Biochemist: Our target is L-malyl-CoA/beta-methylmalyl-CoA lyase (citE1) from Haloarcula marismortui: MTRLCRTFQTAPAAIPNDNSAKFLVSGLTSKGFQAPDWLVPDIEDGTAPSMKDEAVDNIIEHIPDHADDFAGDILPRVEWAYDDANARERGIEQVTRLAEAVGEELDGFVFPKVGRLDDVRDAAGVIADAERDAGLPEGTLEMAIILETAPGRSDLREICQYATDSRLSGLVFGPVDYTAELGGRTLDGERPRWDGLLEALSNETSAADIVAIGGPFDQLFHERAGVTYYNAEGYADQVAYEATIGIDGSWSLHPKQTEQANRIHMPTVEEMERDLHKIESFNEAKREGTGAVVVDGQMVDEATYKNFANTVKTVRAIDETHPAQTEAYYDDDLLARARDVELIFG

The starting design is a 125-residue nanobody: QVQLVESGGGMVQPGGSLRLSCAASGFTFSSYEMSWVRRAPGKGPEWVSYISESGGSTSYADSVKGRFTISRDNAKNTLYLQMNSLKPEDTALYYCARGFTVYYRGTYRWGMDVWGQGTQVTVSS

This is the structural model for those sequences.
Amino acid sequence: MTRLCRTFQTAPAAIPNDNSAKFLVSGLTSKGFQAPDWLVPDIEDGTAPSMKDEAVDNIIEHIPDHADDFAGDILPRVEWAYDDANARERGIEQVTRLAEAVGEELDGFVFPKVGRLDDVRDAAGVIADAERDAGLPEGTLEMAIILETAPGRSDLREICQYATDSRLSGLVFGPVDYTAELGGRTLDGERPRWDGLLEALSNETSAADIVAIGGPFDQLFHERAGVTYYNAEGYADQVAYEATIGIDGSWSLHPKQTEQANRIHMPTVEEMERDLHKIESFNEAKREGTGAVVVDGQMVDEATYKNFANTVKTVRAIDETHPAQTEAYYDDDLLARARDVELIFG
Amino acid sequence: QVQLVESGGGMVQPGGSLRLSCAASGFTFSSYEMSWVRRAPGKGPEWVSYISESGGSTSYADSVKGRFTISRDNAKNTLYLQMNSLKPEDTALYYCARGFTVYYRGTYRWGMDVWGQGTQVTVSS
């Protein structure tokens, strides 16, 4: 899997502030490890109901000023709900306006609260119509969806299979709305732990070769003795868990979380050294006519080689988009090896 | 490395004045909201004052309002706290704190993520 999305950063597109675009512009201008792979200007839950039009206006105003300097992808989250015709109508209008005004600068859209496969097809059709109306080539704009409804969860496999030949490129978990729809609740301070859903999400998206993205971590701050502290450890723990079960990226509510998630989703120096060594050893053996090689007690053949090649492909994808990050994270010699090694299989 | 280094503390008589400074390094100072926090002997931390990125918005705890003035010089990467009309109850270790704000589900949430070692202020006769 080579679609880069270590971080899915939502940024409210309008807030009640003299500078209502403050967080949108902050997301567009973040540097180094605070720069997200996907920036999500948020018209939906991130923006108050009375400010939805201002949110759209802010995106139209600010995206052209910053898009050329933004290395990642920009996918606004529009309004939508499988069971709310008014939300769907507002979402259609928002997609239509944004595609017409700034469609050349956007990479796609995020649709919340999707239902069964037919609803996902409907959302994709909204994007297709907006492309035609705006004069954009078919397929210019991607789609990601938030898996946060019972019907959506029920059709998870079918939705992922649909993605194989469509504009759908990622599924994102929304735990708050999902818990509410199931009638879940907090007892004695225990929040639902949707680990089984995350594992299913990882499995079905991997089968379809699309990205899976974890839900937001909203326990943003500790409060102790009247002073409020950032909960860095809690977020890092959630991101690490997501990475260990094969979730491709993490939801971020702020550049500070983006920095943590970007770093945790990097292949480690140790993983890089290990996998590069196995690739280089196999390549040398192949030039000498050997079809399989034992490296550090492990047989390396075409199938296992591809696993090691995935590490290099991931680093190359990050390096192409964010060379400042790879240059800061890896030493010069290691990065040069990753850039230069021939991937015979993969 | 992100660093905040406080200075300017000392011993002063009641009614006196002090000016605290905080030198910031390792980050873009002008992009962050800043605060002063203090910890009196035997007590937990107490928020004292806040200043926005540009310096255009400030706020103060009721216990210091009218006596303390927070300011910043973004060209010098420095945060200040001017403390006037000092009282014995102002005796504390004063910390410079960097924070950030999140707007999430209709609410502004703020918290600090970096603070310094503090500078001691002692007010006694």

How does it sit on the target?

Structural biologist: The structures and binding outcomes we discuss are all computed, not measured. Numbering runs sequentially along each chain, without an antibody scheme.

CDR3 makes most of the interface. Its F100 lies against target F221, Y230, H254 and K256, while Y103 covers target P12, I15, P16 and F23. The backbone of binder M112 hydrogen-bonds to a target strand at T228 and Y230. Binder E53, R105 and D113 form salt bridges with target K22, D45 and K256, respectively.

Biochemist: Call the best design at each point the parent sequence. If we introduce S31Q and W110T, should we expect improvement?

Structural biologist: No, expect no meaningful change. In CDR1, S31 has no stable contact, and glutamine only grazes target T29. In CDR3, threonine at 110 brushes target F221 and T228 as tryptophan does, suggesting that the large ring contributes little. Binder D113 loses its salt bridge. Neither mutation is kept.

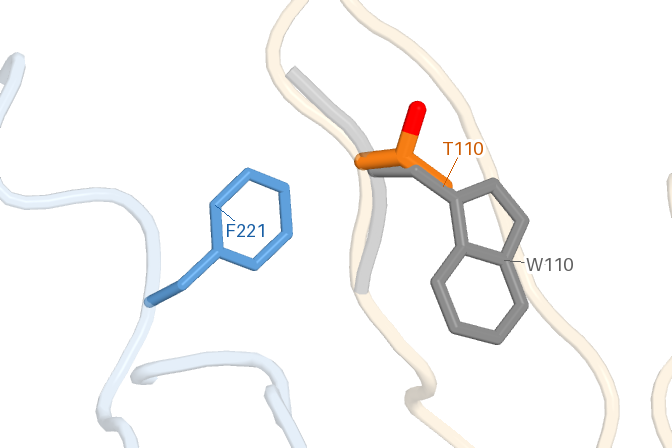
W110T beside target F221, with the old side chain gray, the new one orange and target residues blue. Each close-up shows one of several predicted models, with close polar atoms joined by dashes; only those that persist from model to model count as bonds in the text.

Biochemist: Relative to the parent sequence, is the R109L and G111M variant tighter or looser?

Structural biologist: Neither; predicted affinity is about the same. Leucine at 109 preserves arginine's packing against target F221. Methionine at 111 reaches target L220, F221 and Y230, where glycine makes only glancing contact. However, binder F100 loses target F221 and binder V102 loses target L220, so packing may simply be redistributed. The parent sequence stays.

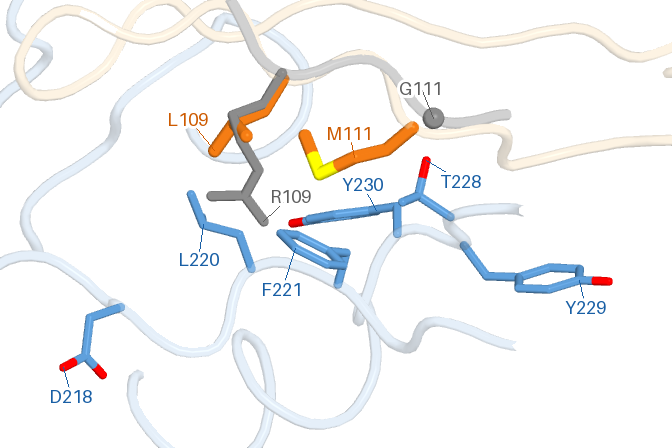
G111M and R109L near target L220, F221 and Y230.

Biochemist: Do V102W and W110Y undermine what the parent sequence does well?

Structural biologist: Yes, predicted binding is far worse, and both are dropped. Binder V102 fits against target L220 and H254; tryptophan keeps L220 but trades H254 for F23 and F221. Binder F100 also loses target Y230 and K256, while Y110 only skims target T228. The bulk at 102 may displace the loop, although that mutation isn't isolated.

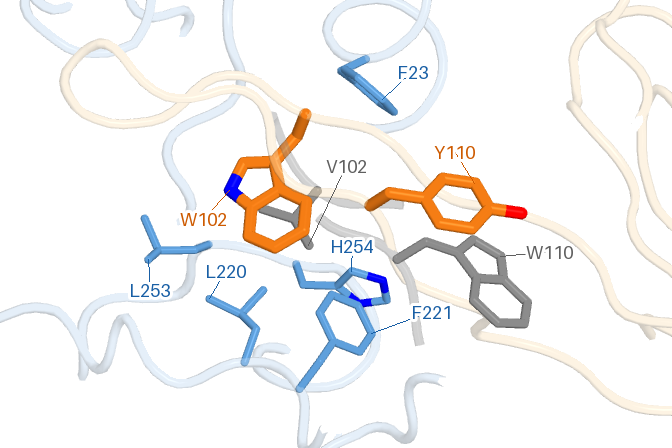
V102W and W110Y with target F23, L220, F221 and H254.

Biochemist: Would you expect S31Q, G99A and W110Y to help engage the target?

Structural biologist: No, predicted engagement seems unaffected. Binder positions 31 and 99 make no lasting contact before or after, and tyrosine at 110 grazes target F221 and T228 just as tryptophan does. With the interface essentially unchanged, none is carried forward.

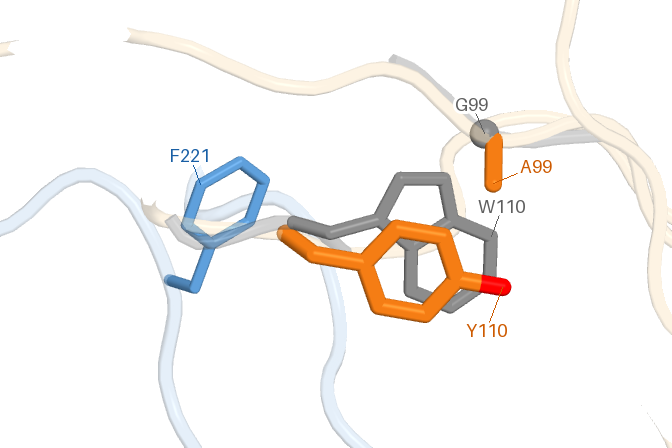
W110Y and G99A with target F221.

Biochemist: If we introduce Y103W with W110Y, should the binder improve?

Structural biologist: Yes, improvement is expected, and this becomes the parent sequence. Tryptophan at 103 covers the same hydrophobic patch as tyrosine and adds a hydrogen bond to the backbone of target G46. Position 110 goes from light contact to a backbone hydrogen bond with target T228, though binder M112 loses its packing on target V227. The new bonds may steady the loop, but neither mutation can take sole credit.

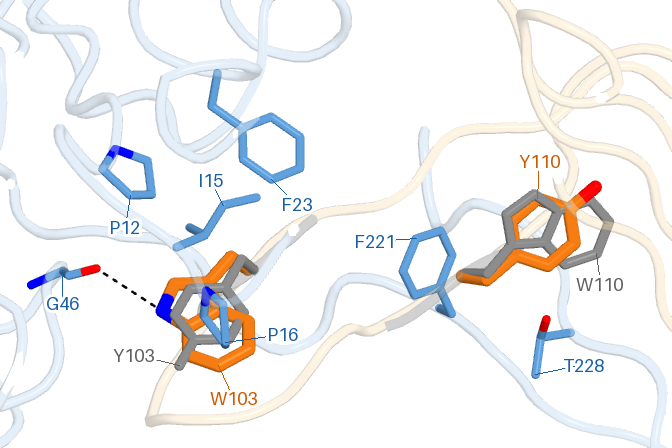
Y103W and W110Y with target P12, I15, P16, F23, G46 and T228.

Biochemist: Is a variant with S31R and Y32W tighter or looser than that parent sequence?

Structural biologist: Tighter, by prediction, and both mutations are kept. Where serine has no stable partner, R31 hydrogen-bonds to target S26, T29 and S30. Arginine's reach and multiple donors plausibly suit these hydroxyl-bearing residues at a helix end. Binder position 32 gives up a hydrogen bond to target Q34 and lays its larger ring against target H254 and K256. Either change, or both, could explain the gain.

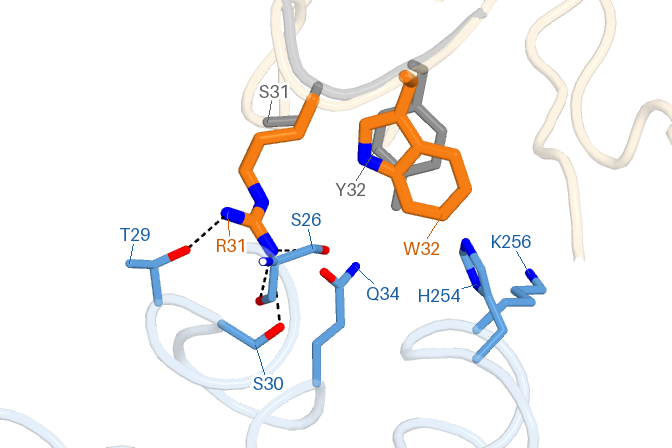
S31R and Y32W with target S26, T29, S30, Q34, H254 and K256.

Biochemist: Do L93V, W103Y and R109K undermine that?

Structural biologist: No, the variant is predicted to keep pace, so the parent sequence stands. Framework position 93 stays off the target. Y103 retains the hydrophobic patch without the bond to target G46, and Y110 loses its bond to target T228. Lysine at 109 keeps target F221 but lacks the contacts arginine now makes with target D218 and L220. Binder Y104 gains a hydrogen bond to D218, which may compensate.

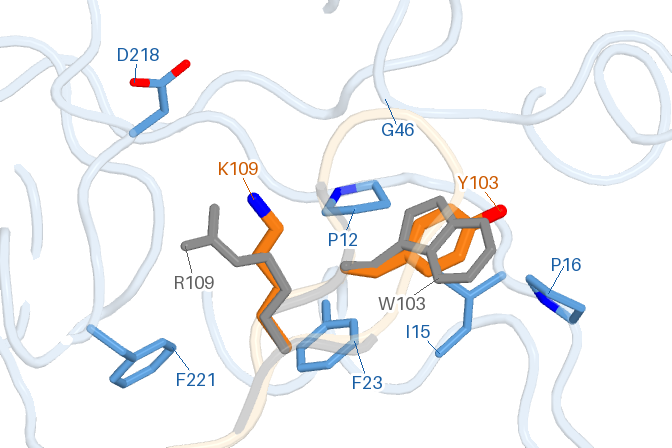
W103Y and R109K with target P16, F23, G46, D218 and F221.

Biochemist: Would you expect S71A and Q82L to help engagement?

Structural biologist: No, modelled engagement is about the same. Both replace polar framework residues with nonpolar ones, and neither position holds the target before or after. They aren't retained.

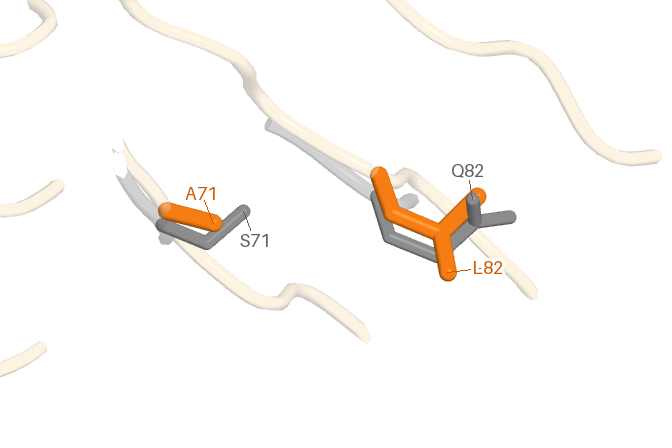
S71A and Q82L, with no target residue close enough to draw.

Biochemist: Should we expect improvement from M11L and R105K?

Structural biologist: No, expect little change, and the parent sequence stays. Framework position 11 has no target partner either way. At 105, arginine's packing against target V176 gives way to a lysine salt bridge with target D218, while binder Y110 loses its backbone bond. This acidic neighborhood seems to accept either positive side chain.

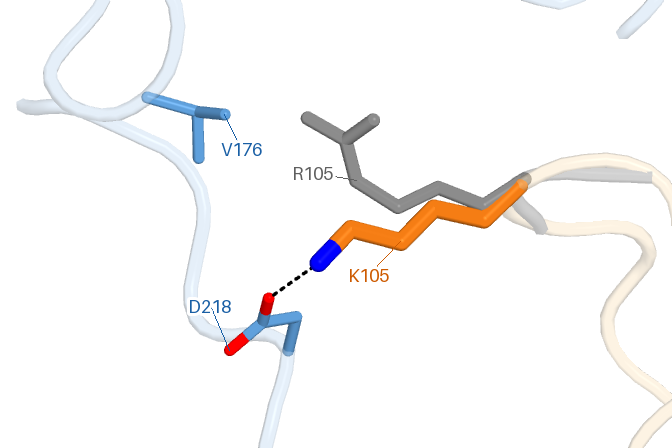
R105K with target V176 and D218.

Biochemist: Is the S71A and R109K variant tighter or looser?

Structural biologist: Neither; computed affinity roughly matches the parent sequence, which we keep. Position 71 remains out of contact. Lysine again holds target F221 while giving up target L220 and the backbone of D218, and binder Y104 again hydrogen-bonds to D218. Arginine's extra contacts appear replaceable.

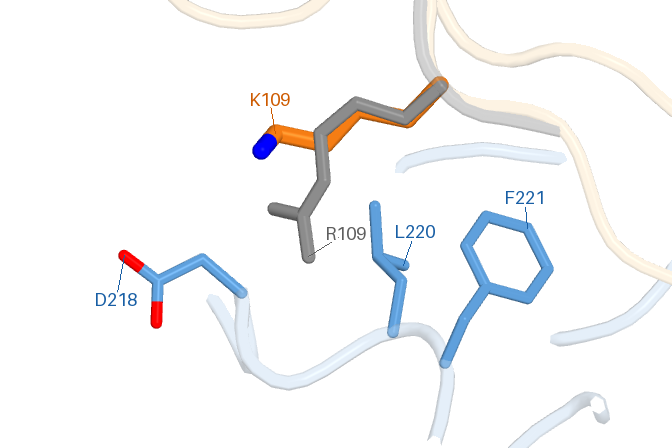
R109K with target D218, L220 and F221.

Biochemist: Do K43E, L93V and W103Y undermine the parent sequence?

Structural biologist: No, predicted binding holds level, and they aren't adopted. Neither framework position engages the target, even with the charge reversed at 43. Tyrosine at 103 loses the bond to target G46 but still covers target P12, I15, P16 and F23, suggesting that the aromatic packing matters more than that bond.

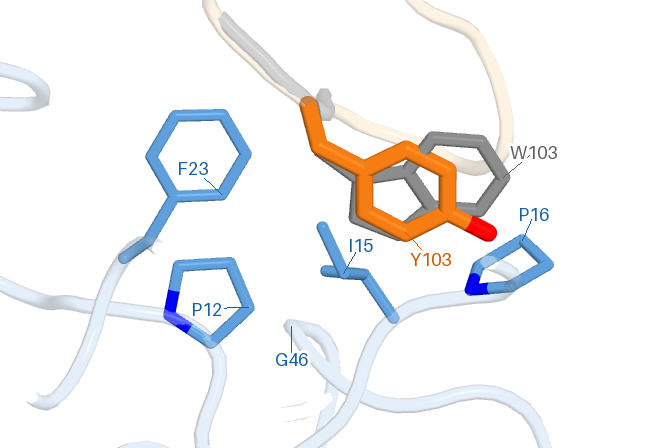
W103Y with target P12, I15, P16, F23 and G46.

Biochemist: Would you expect V5Q, P45R, S71A and W103Y to help?

Structural biologist: Yes, they are predicted to help slightly, and all four enter the parent sequence. Positions 5 and 71 remain off the interface. Framework P45 rests against target V227, whereas arginine only brushes target A225, V227 and Y229. Y103 again keeps its patch without the bond to target G46. Binder Y108 gains packing on target P16, and Y110 loses its backbone bond. These contacts don't clearly explain the gain.

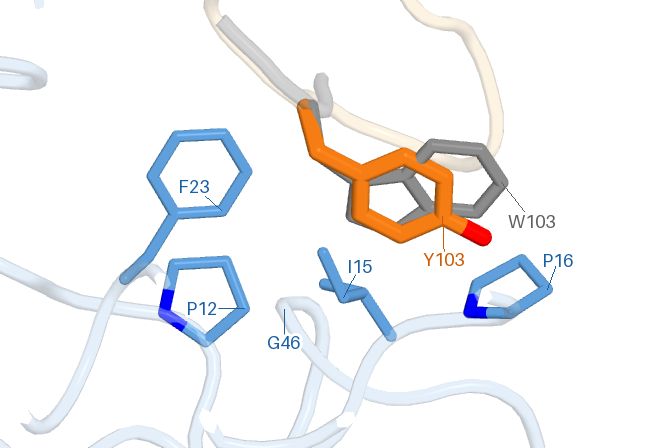
W103Y beside target P12, I15, P16, F23 and G46.

Biochemist: If we introduce V102F and Y108V, should the binder improve?

Structural biologist: No, expect a large decline; neither is kept. Phenylalanine retains valine's target partners, L220 and H254, and adds F221, Y230, L253 and Q257. But valine at 108 loses tyrosine's packing and hydrogen bond with target P16, and binder R31 loses its bonds to target S26 and S30. A ring at 102 may shift the binder despite touching more residues, or the loss at 108 may be responsible.

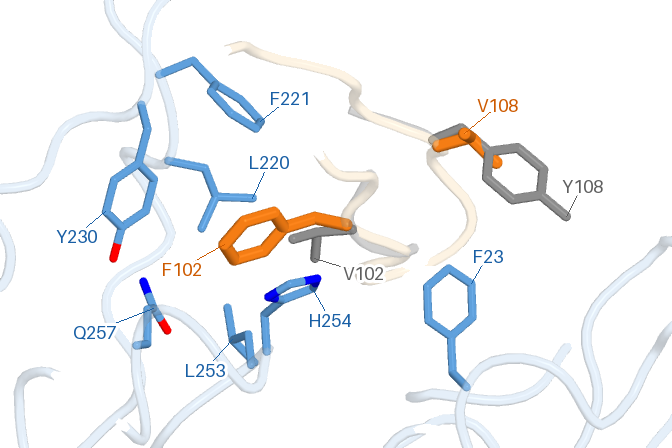
V102F and Y108V with target L220, F221, Y230, L253, H254 and Q257.

Biochemist: Is the Y103M and Y104V variant tighter or looser?

Structural biologist: Slightly looser in the prediction, so the parent sequence stays. Of the patch tyrosine covers, methionine retains only target P12. Binder Y104 lies against target D218 and L253, which the shorter valine scarcely reaches. Binder Y108 also loses its bond to target P16. New contacts, including a salt bridge from binder R105 to target D218, may soften the loss.

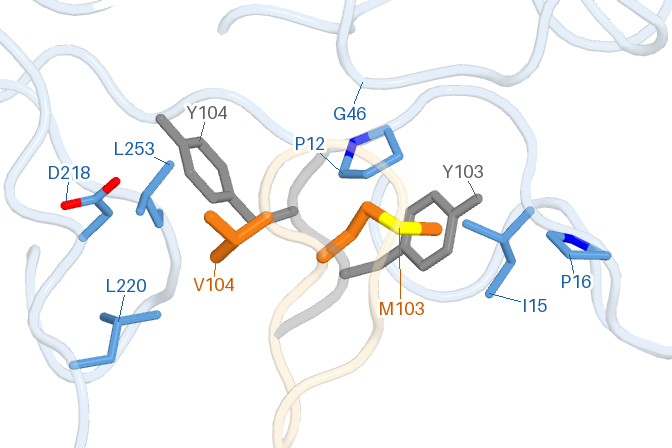
Y103M and Y104V with target P12, I15, P16, D218 and L253.

Biochemist: Which design is best overall?

Structural biologist: The one carrying V5Q, S31R, Y32W, P45R, S71A and W110Y, with position 103 back to tyrosine. Its predicted binding is far better than the starting design's, and its interface is modelled with confidence: QVQLQESGGGMVQPGGSLRLSCAASGFTFSRWEMSWVRRAPGKGREWVSYISESGGSTSYADSVKGRFTIARDNAKNTLYLQMNSLKPEDTALYYCARGFTVYYRGTYRYGMDVWGQGTQVTVSS

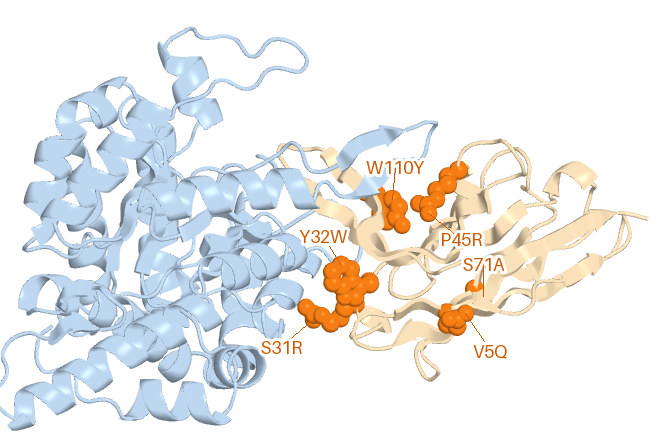
The final complex, with the target pale blue, the binder pale orange and side chains that differ from the start as orange spheres.

Biochemist: What does this target want from a binder?

Structural biologist: In CDR1, the predictions favor arginine at 31, bonding to target S26, T29 and S30, together with tryptophan at 32 against target H254 and K256. In CDR3, they favor a compact valine at 102, either tyrosine or tryptophan at 103 over the hydrophobic patch, and keeping the tyrosines at 104 and 108.

The best model also retains F100's aromatic packing, M112's backbone pairing and the salt bridges from E53 and D113, though no variant mutates those positions. Arginine and lysine both suit 105, near the target's acidic residues, while 109 and 110 tolerate several side chains.

The predictions argue against large rings at 102 and against stripping aromatics from 103, 104 and 108, with the caution that each warning comes from paired mutations. Extra contacts at one position seem to offer little when they cost the neighboring residues their own.